Scientist: This site on DNA primase mixes greasy side chains with exposed backbone and charged groups, so a binder has to cover the former while finding partners for the latter. Our minibinder has 86 residues and meets the site with two helices.

The target sequence is: MTTETLPFRHIQFTTVNMACRQNLPSLLTAWLPDGRRVGDEWTARNPTRADRRPGSFKINIQTGRWADFATGDKGGDPVSLYAYLNGLSQGQAARELIETWGMDG

The starting binder is: HLSRPLRRLRREMRRTAQTILRYLFARYARGAAGGSRREAELLAEAFRNHNIALKLFRQAVRGVPGKRRESERYLRRAQRALRRLQ

Co-folded model of the target and the binder:
């Protein structure tokens, strides 16, 4: 073996996250349609809980870093966000983003 | 490994998702004027039905009977909403 390669799973996450970031405002509109852009953040109700309060679930529109300030749930990228929203492992989320959303580069 | 019918369904779901994103990019690119309320309602309908189709697809992959056909029905609903945008 003449070249160093990242593990397949790591390469998959990096590539998928890059693809998601290129289209992130549109993906957030699709995934969190009740949200609104406020500055550099997408602000929405958290659909994984009975969220009646405005604005505690926030996603950076450039990076996909996200947090729910009501629960402390958080993550650093669009793959982790998709996994969280859909109850998937991060591996399952990345595969679904590639195969069903076309986020493979 | 997915069965051939499930691979076909996944391919159709991918095409539909790409169409949804294409319309959302075009709407976003127009800026604050956006598109009409009608366009927004059709995109929301398409996404809702695509999301339901996706949840049913996951069940079909796990082998739950009848879920592939049910997923296909919801995917067709999403596609119909998108055709109305054209």
């Amino acid at each position: 073996m003449t070249t160093e390669t990242l593990p397949f799973r790591h390469i998959q996450f990096t590539t998928v996250n890059m693809a998601c970031r290129q289209n992130l405002p549109s993906l957030l509109t699709a995934w969190l349609p009740d949200g609104r852009r406020v500055g550099d953040e997408w602000t929405a109700r958290n659909p994984t809980r009975a969220d009646r309060r405005p604005g505690s679930f926030k996603i950076n529109i450039q990076t996909g870093r996200w947090a729910d300030f009501a629960t402390g749930d958080k993550g650093g990228d669009p793959v982790s966000l998709y996994a969280y929203l859909n109850g998937l492992s991060q591996g399952q989320a990345a595969r679904e983003l590639i195969e069903t959303w076309g986020m493979d580069g | 490994h997915l069965s051939r019918p499930l691979r076909r369904l996944r391919r159709e779901m991918r095409r539909t998702a790409q169409t949804i994103l294409r319309y959302l990019f075009a709407r976003y690119a127009r800026g604050a004027a956006g598109g009409s309320r009608r366009e927004a309602e059709l995109l929301a309908e398409a996404f809702r039905n695509h999301n339901i189709a996706l949840k049913l697809f996951r069940q079909a992959v796990r082998g739950v009977p009848g879920k592939r056909r049910e997923s296909e029905r919801y995917l067709r609903r999403a596609q119909r909403a998108l055709r109305r945008l054209q």

Colleague: Every structure here is predicted, and every verdict on binding is inferred from those models, with nothing measured. Each variant is compared with the working design, the best so far.

Scientist: Binder Leu21 rests against the target's Ser26, Leu27 and Trp101. What does leucine 21 to tryptophan do?

Colleague: It is predicted to impair binding severely, and no reliable bound arrangement emerges. The indole is probably too large for the space leucine fills.

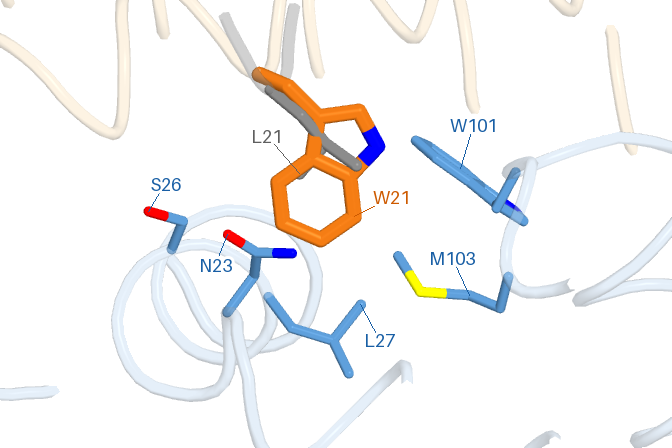
Leucine 21 to tryptophan, with the old side chain gray, the new one orange, and target residues including Ser26, Leu27 and Trp101 blue. Dashes in these pictures mark polar contacts in a single prediction; the discussion ignores those that don't recur across predictions.

Scientist: Binder Arg14 hydrogen-bonds to the target's Ile98 backbone, touches Glu99, Thr100 and Gly102, and pairs with Asp104. Binder Leu24 covers target Ser26, Thr29 and Ala30. What about arginine 14 to tyrosine with leucine 24 to valine?

Colleague: That variant scores far below the working design and cannot be placed with confidence. Either the lost charge or the shortened hydrophobic side chain could be responsible.

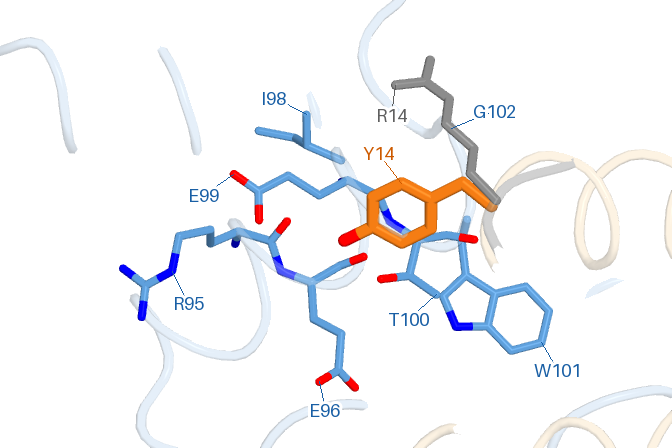
Arginine 14 to tyrosine, laid onto the earlier pose, near target Ile98, Glu99 and Thr100.

Scientist: Take leucine 24 to phenylalanine at that same patch, plus phenylalanine 25 to lysine. Binder Phe25 only grazes target Asn23 and Ser26.

Colleague: The pair underperforms in silico. Both new residues keep their predecessors' neighbours, so the contacts don't explain the drop.

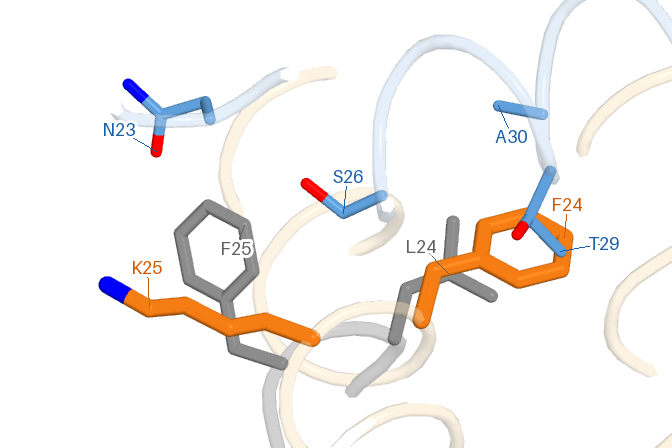
Leucine 24 to phenylalanine and phenylalanine 25 to lysine, beside target Asn23, Ser26, Thr29 and Ala30.

Scientist: And phenylalanine 25 to lysine with phenylalanine 47 to arginine? Binder Phe47, on the second helix, lies against target Ala30.

Colleague: This is expected to hurt badly. The binder sits differently, with its Lys25 against target Thr100 and Trp101, while its Arg47 touches target Trp31 and hydrogen-bonds to that residue's backbone. Trading aromatic rings for charges may disfavor the original placement.

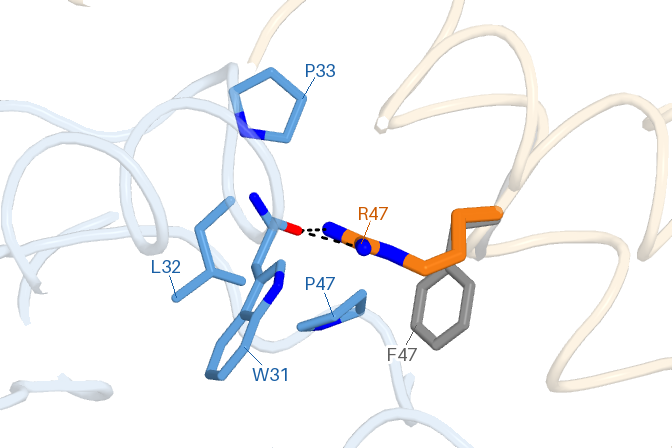
Phenylalanine 47 to arginine, with the old binder laid onto the variant's pose, near target Trp31, Leu32 and Pro33.

Scientist: What about phenylalanine 25 to leucine alone, where the ring skims target Asn23 and Ser26?

Colleague: It scores above the start and becomes the working design. The Leu25 backbone hydrogen-bonds to target Ser26. Elsewhere, binder Asn51 gains a hydrogen bond to the target's Ala30 backbone, as does binder Arg58 to target Tyr82, though binder Leu24 loses touch with Ala30. A smaller side chain may let the helices settle more favorably.

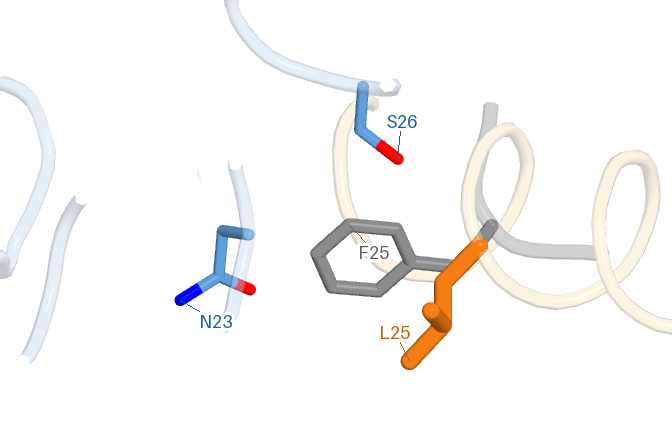
Phenylalanine 25 to leucine, beside target Asn23 and Ser26.

Scientist: Binder Arg10 forms a salt bridge with target Glu99, and binder Gln18 hydrogen-bonds to the target's Trp101 backbone. How does arginine 10 to glutamine fare with glutamine 18 to tyrosine?

Colleague: It falls far below the working design, with no dependable model of the complex. Both swaps alter polar contacts, and this variant cannot separate their effects.

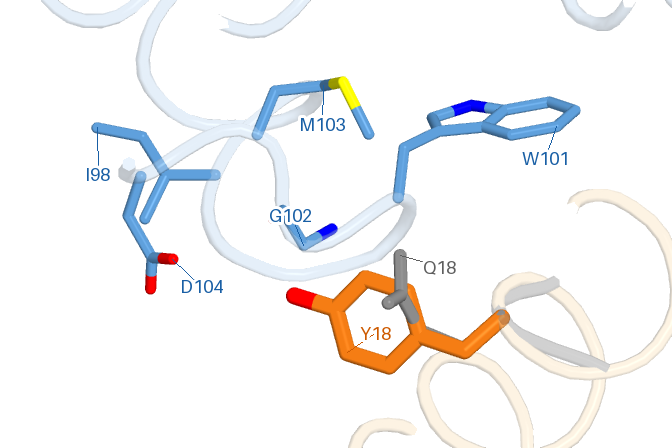
Glutamine 18 to tyrosine, laid onto the earlier pose, near target Trp101, Gly102 and Met103.

Scientist: Binder Tyr28 leans on target Pro25. What happens with tyrosine 28 to valine?

Colleague: Predicted binding is greatly impaired. Val28 hardly reaches the proline, which suggests that a short, branched side chain cannot span this gap.

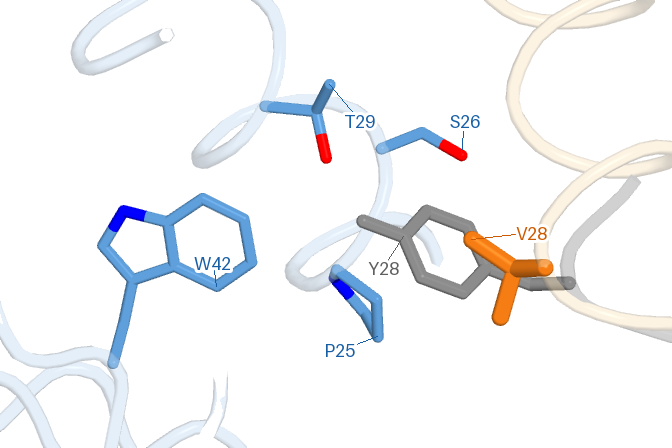
Tyrosine 28 to valine, near target Pro25, Ser26, Thr29 and Trp42.

Scientist: How about glutamine 18 to valine, changing the residue that bonds to the target's Trp101 backbone?

Colleague: That swap alone underperforms heavily in silico, leaving the binder's placement uncertain. Valine's side chain cannot hydrogen-bond, so the glutamine amide looks like an important anchor.

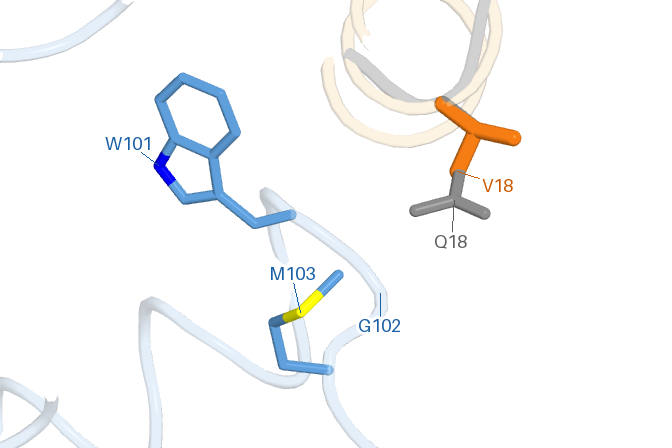
Glutamine 18 to valine, laid onto the earlier pose, near target Trp101, Gly102 and Met103.

Scientist: Binder Leu25 has its backbone bond to target Ser26, and binder Phe47 now covers target Thr29, Ala30 and Pro33. What of leucine 25 to isoleucine with phenylalanine 47 to tyrosine?

Colleague: Together they are expected to hurt a great deal. Ile25 touches target Asn23, while Tyr47 bonds to the target's Ala30 backbone and contacts Ala30, Trp31, Pro33 and Trp101. But binder Asn51 loses its bond to Ala30, binder His50 leaves Trp101, and binder Arg14 leaves target Gly102. The hydroxyl may compete with Asn51, although neither swap is isolated.

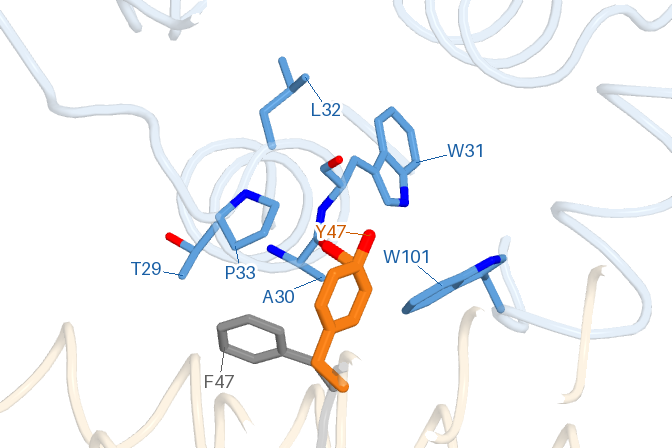
Phenylalanine 47 to tyrosine, among target Ala30, Trp31, Pro33 and Trp101.

Scientist: Consider arginine 14 to asparagine. The arginine lies along the target from Ile98 to Asp104.

Colleague: It scores far below the working design, and no convincing complex forms in the prediction. Asparagine is polar but short and neutral. With target Glu99 and Asp104 nearby, this position probably needs reach, positive charge or both.

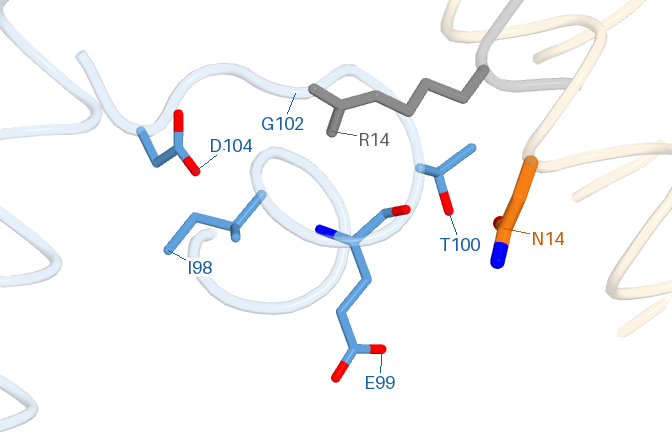
Arginine 14 to asparagine, near target Ile98, Glu99, Thr100 and Asp104.

Scientist: Suppose leucine 25 to isoleucine comes with tyrosine 28 to glutamate. The old residues contact target Ser26 and Pro25, respectively.

Colleague: This pair is predicted to improve binding, and both swaps enter the working design. Ile25 keeps the backbone bond and touches target Asn23, while Glu28 forms a salt bridge with target Arg37. Binder Leu21 loses contact with target Trp101, and binder Arg58 its bond to target Tyr82. Glutamate offers reach and charge that valine lacks, a plausible advantage, but the gain belongs to the pair.

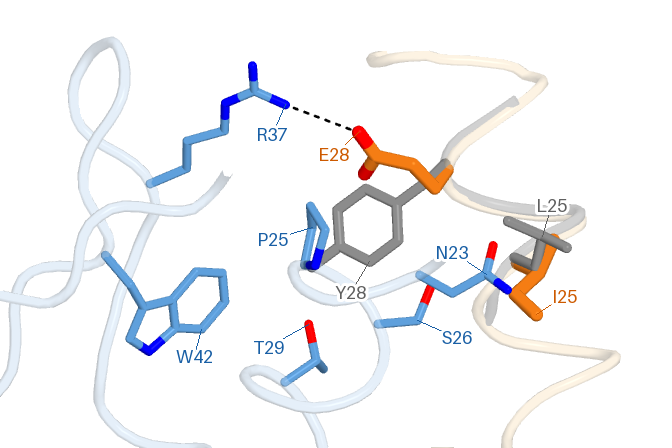
Tyrosine 28 to glutamate and leucine 25 to isoleucine, near target Asn23, Pro25, Ser26 and Arg37.

Scientist: With binder Ile25 against target Asn23, what does isoleucine 25 to methionine do alongside arginine 48 to methionine? Binder Arg48 touches target Pro33 and pairs with Asp34.

Colleague: The variant scores about level, so the working design stays. Met25 retains the backbone bond to target Ser26, and Met48 has no lasting target contact. That salt bridge seems dispensable here, unless the swaps offset each other.

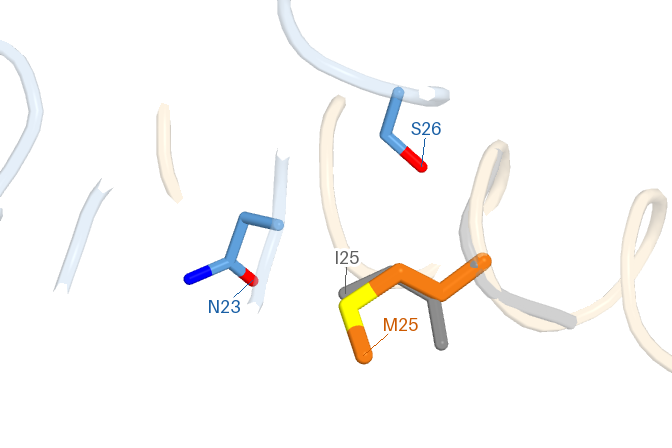
Isoleucine 25 to methionine, beside target Asn23 and Ser26.

Scientist: Binder Ala17 sits against target Trp101. Binder Leu24 touches target Ser26 and Thr29, its backbone bonding to the serine. How about alanine 17 to glutamate with leucine 24 to phenylalanine?

Colleague: The combination underperforms drastically in silico and yields no trustworthy placement. Pressing a carboxylate against tryptophan is probably costly, though Phe24 also appears in an earlier losing variant and may contribute.

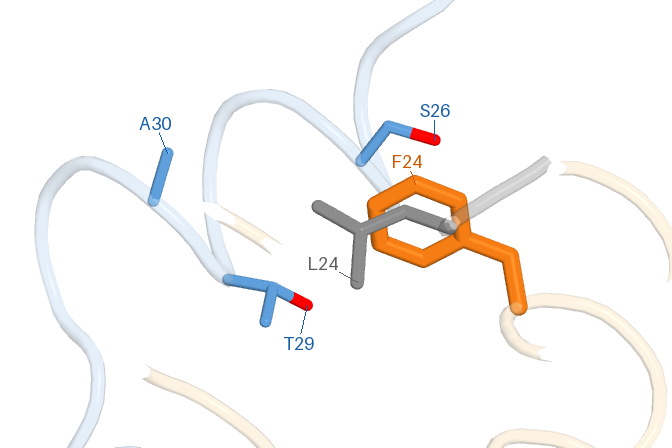
Leucine 24 to phenylalanine, near target Ser26, Thr29 and Ala30.

Scientist: What about arginine 48 to methionine with asparagine 51 to tyrosine? The old residues engage target Pro33 and Asp34, and the target's Ala30 backbone, respectively.

Colleague: They are expected to hurt. Met48 again finds no steady partner, and Tyr51 merely brushes target Asn86. Since Met48 is tolerated in another pairing, losing the asparagine's hydrogen bond is the likelier cause.

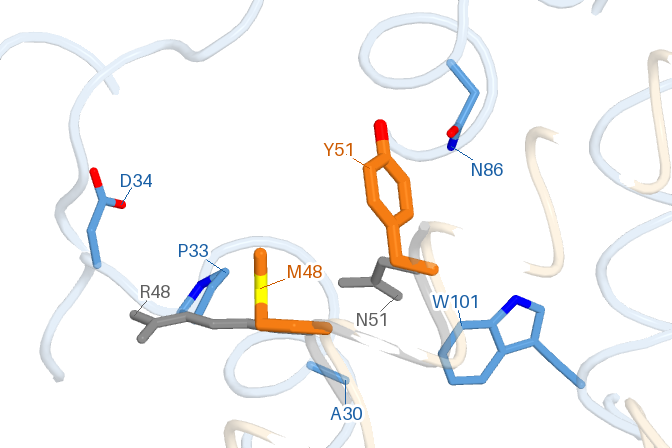
Asparagine 51 to tyrosine and arginine 48 to methionine, near target Ala30, Pro33, Asp34 and Asn86.

Scientist: And asparagine 51 to histidine, at that same backbone contact, with leucine 54 to phenylalanine? Binder Leu54 rests on target Glu96 and Thr100.

Colleague: Binding is predicted to suffer greatly, and the model offers no reliable arrangement. Both swaps introduce rigid rings, and either might crowd the second helix against the target.

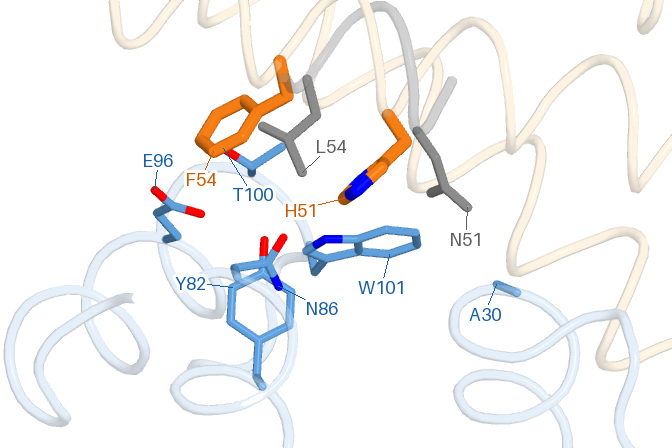
Leucine 54 to phenylalanine and asparagine 51 to histidine, near target Ala30, Glu96, Thr100 and Trp101.

Scientist: Take arginine 14 to lysine with phenylalanine 47 to serine. The arginine still bonds to target Ile98 and Asp104, and the ring covers target Thr29, Ala30 and Pro33.

Colleague: This variant outperforms the working design in silico and replaces it. Lys14 keeps only the packing against target Glu99 and Thr100, and Ser47 touches target Ala30 and Pro33. Binder Ala17 gains contact with target Thr100, binder Leu24 regains Ala30, and binder Asn51 adds a bond to the target's Trp31 backbone. Binder Arg10 loses its hold on Glu99. Perhaps lysine preserves enough charge and reach while serine allows a closer fit, but their contributions aren't separated.

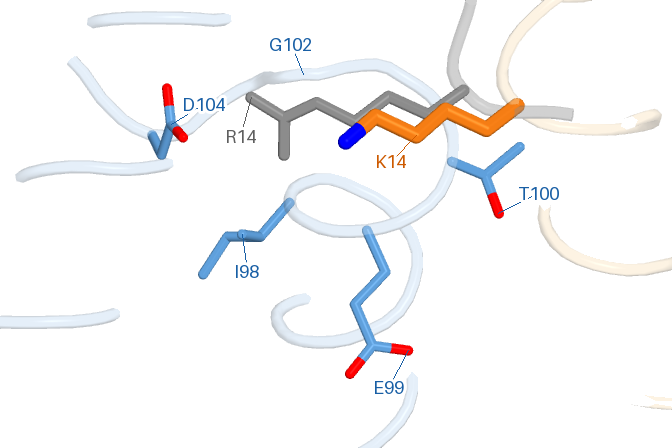
Arginine 14 to lysine, near target Ile98, Glu99, Thr100 and Asp104.

Scientist: Neither Thr16 nor Arg38 of the binder consistently meets the target. What follows from threonine 16 to valine with arginine 38 to glutamate?

Colleague: The prediction is essentially unchanged, and neither swap is kept. The new residues also lack steady target contacts, which probably explains why even a charge reversal is tolerated.

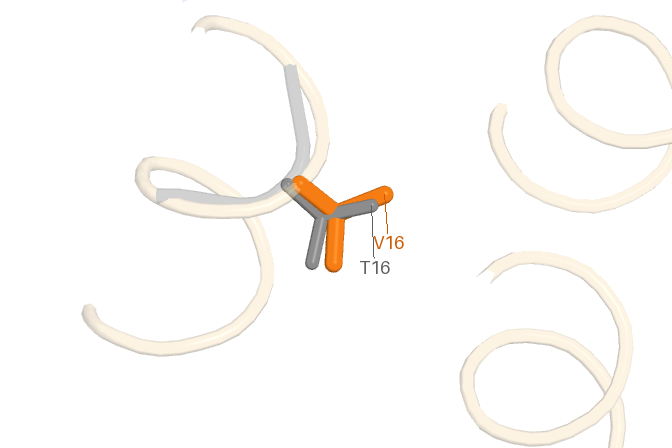
Threonine 16 to valine, with no target residue close enough to draw.

Scientist: Binder Ile25 touches target Asn23 and bonds through its backbone to target Ser26. What about isoleucine 25 to glutamine?

Colleague: It scores on a par with the working design, so isoleucine stays. Gln25 hydrogen-bonds to Asn23 and preserves the backbone bond. Apparently a polar contact serves about as well as a greasy one here.

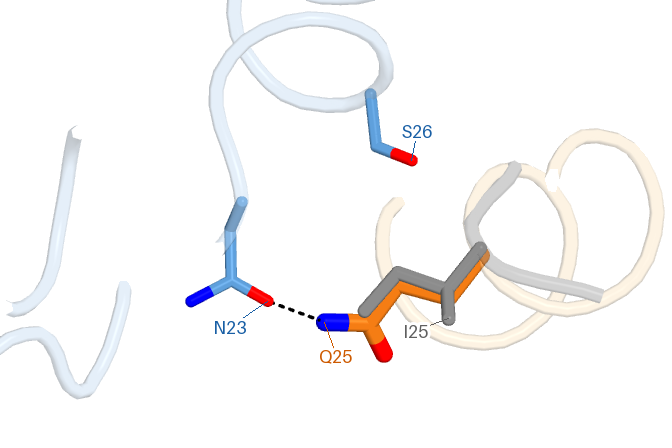
Isoleucine 25 to glutamine, beside target Asn23 and Ser26.

Scientist: Binder Met13 now makes only glancing contact with target Thr100. How does methionine 13 to phenylalanine compare?

Colleague: It is expected neither to help nor to hurt appreciably, and methionine stays. Phe13 is just as marginal a neighbour, while binder Lys14 loses contact with Thr100. The position seems too peripheral for extra bulk to pay.

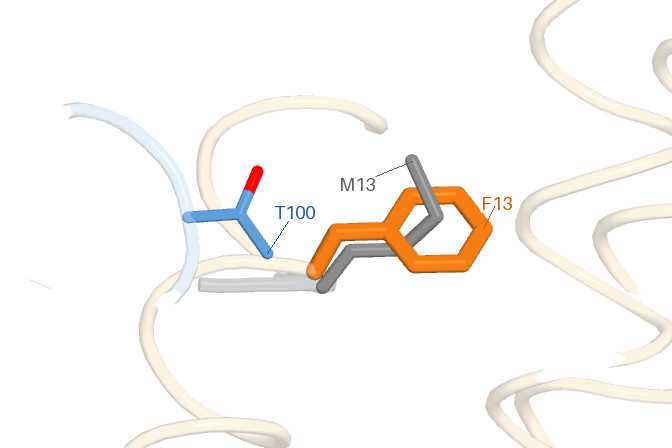
Methionine 13 to phenylalanine, beside target Thr100.

Scientist: Which design ranks highest overall?

Colleague: The one carrying Lys14, Ile25, Glu28 and Ser47. It scores far above the start, and its interface is predicted with confidence.

Its sequence is: HLSRPLRRLRREMKRTAQTILRYLIAREARGAAGGSRREAELLAEASRNHNIALKLFRQAVRGVPGKRRESERYLRRAQRALRRLQ

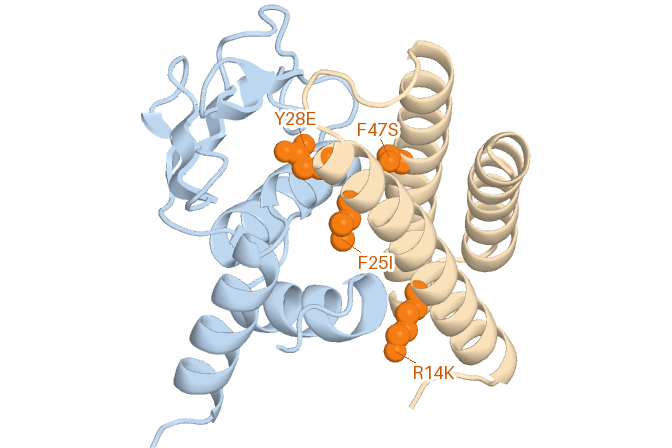
The whole final complex, with the target pale blue, the binder pale orange, and side chains that differ from the start as orange spheres.

Scientist: So what does this target want from a binder?

Colleague: On the binder's first helix, the predictions favor modestly sized nonpolar side chains: Ala17 against target Thr100 and Trp101, Leu21 against target Ser26 and Leu27, and Leu24 against target Ser26, Thr29 and Ala30. Around them, they favor a long, positive side chain at 14 near target Glu99, and one with reach at 28, such as glutamate pairing with target Arg37. Glutamine is preferred at 18, although its earlier hydrogen bond is not among the final contacts. Position 25 bonds through its backbone and accepts isoleucine, methionine or glutamine.

On the second helix, the favored design has a small residue at 47, in company with Lys14, and an asparagine at 51 bonding to the target's Ala30 and Trp31 backbone. Binder His50 meets target Trp101, and binder Arg58 engages target Asn86, Leu88 and Glu96, but no variant tests either. Binder positions 13, 16, 38 and probably 48 look more forgiving.

The predictions argue against tryptophan at 21, asparagine at 14, and valine at 18 or 28. With less certainty, because the swaps come in pairs, they also disfavor a charge at 17, valine or phenylalanine at 24, lysine at 25, arginine or tyrosine at 47, and rings at 51 or 54.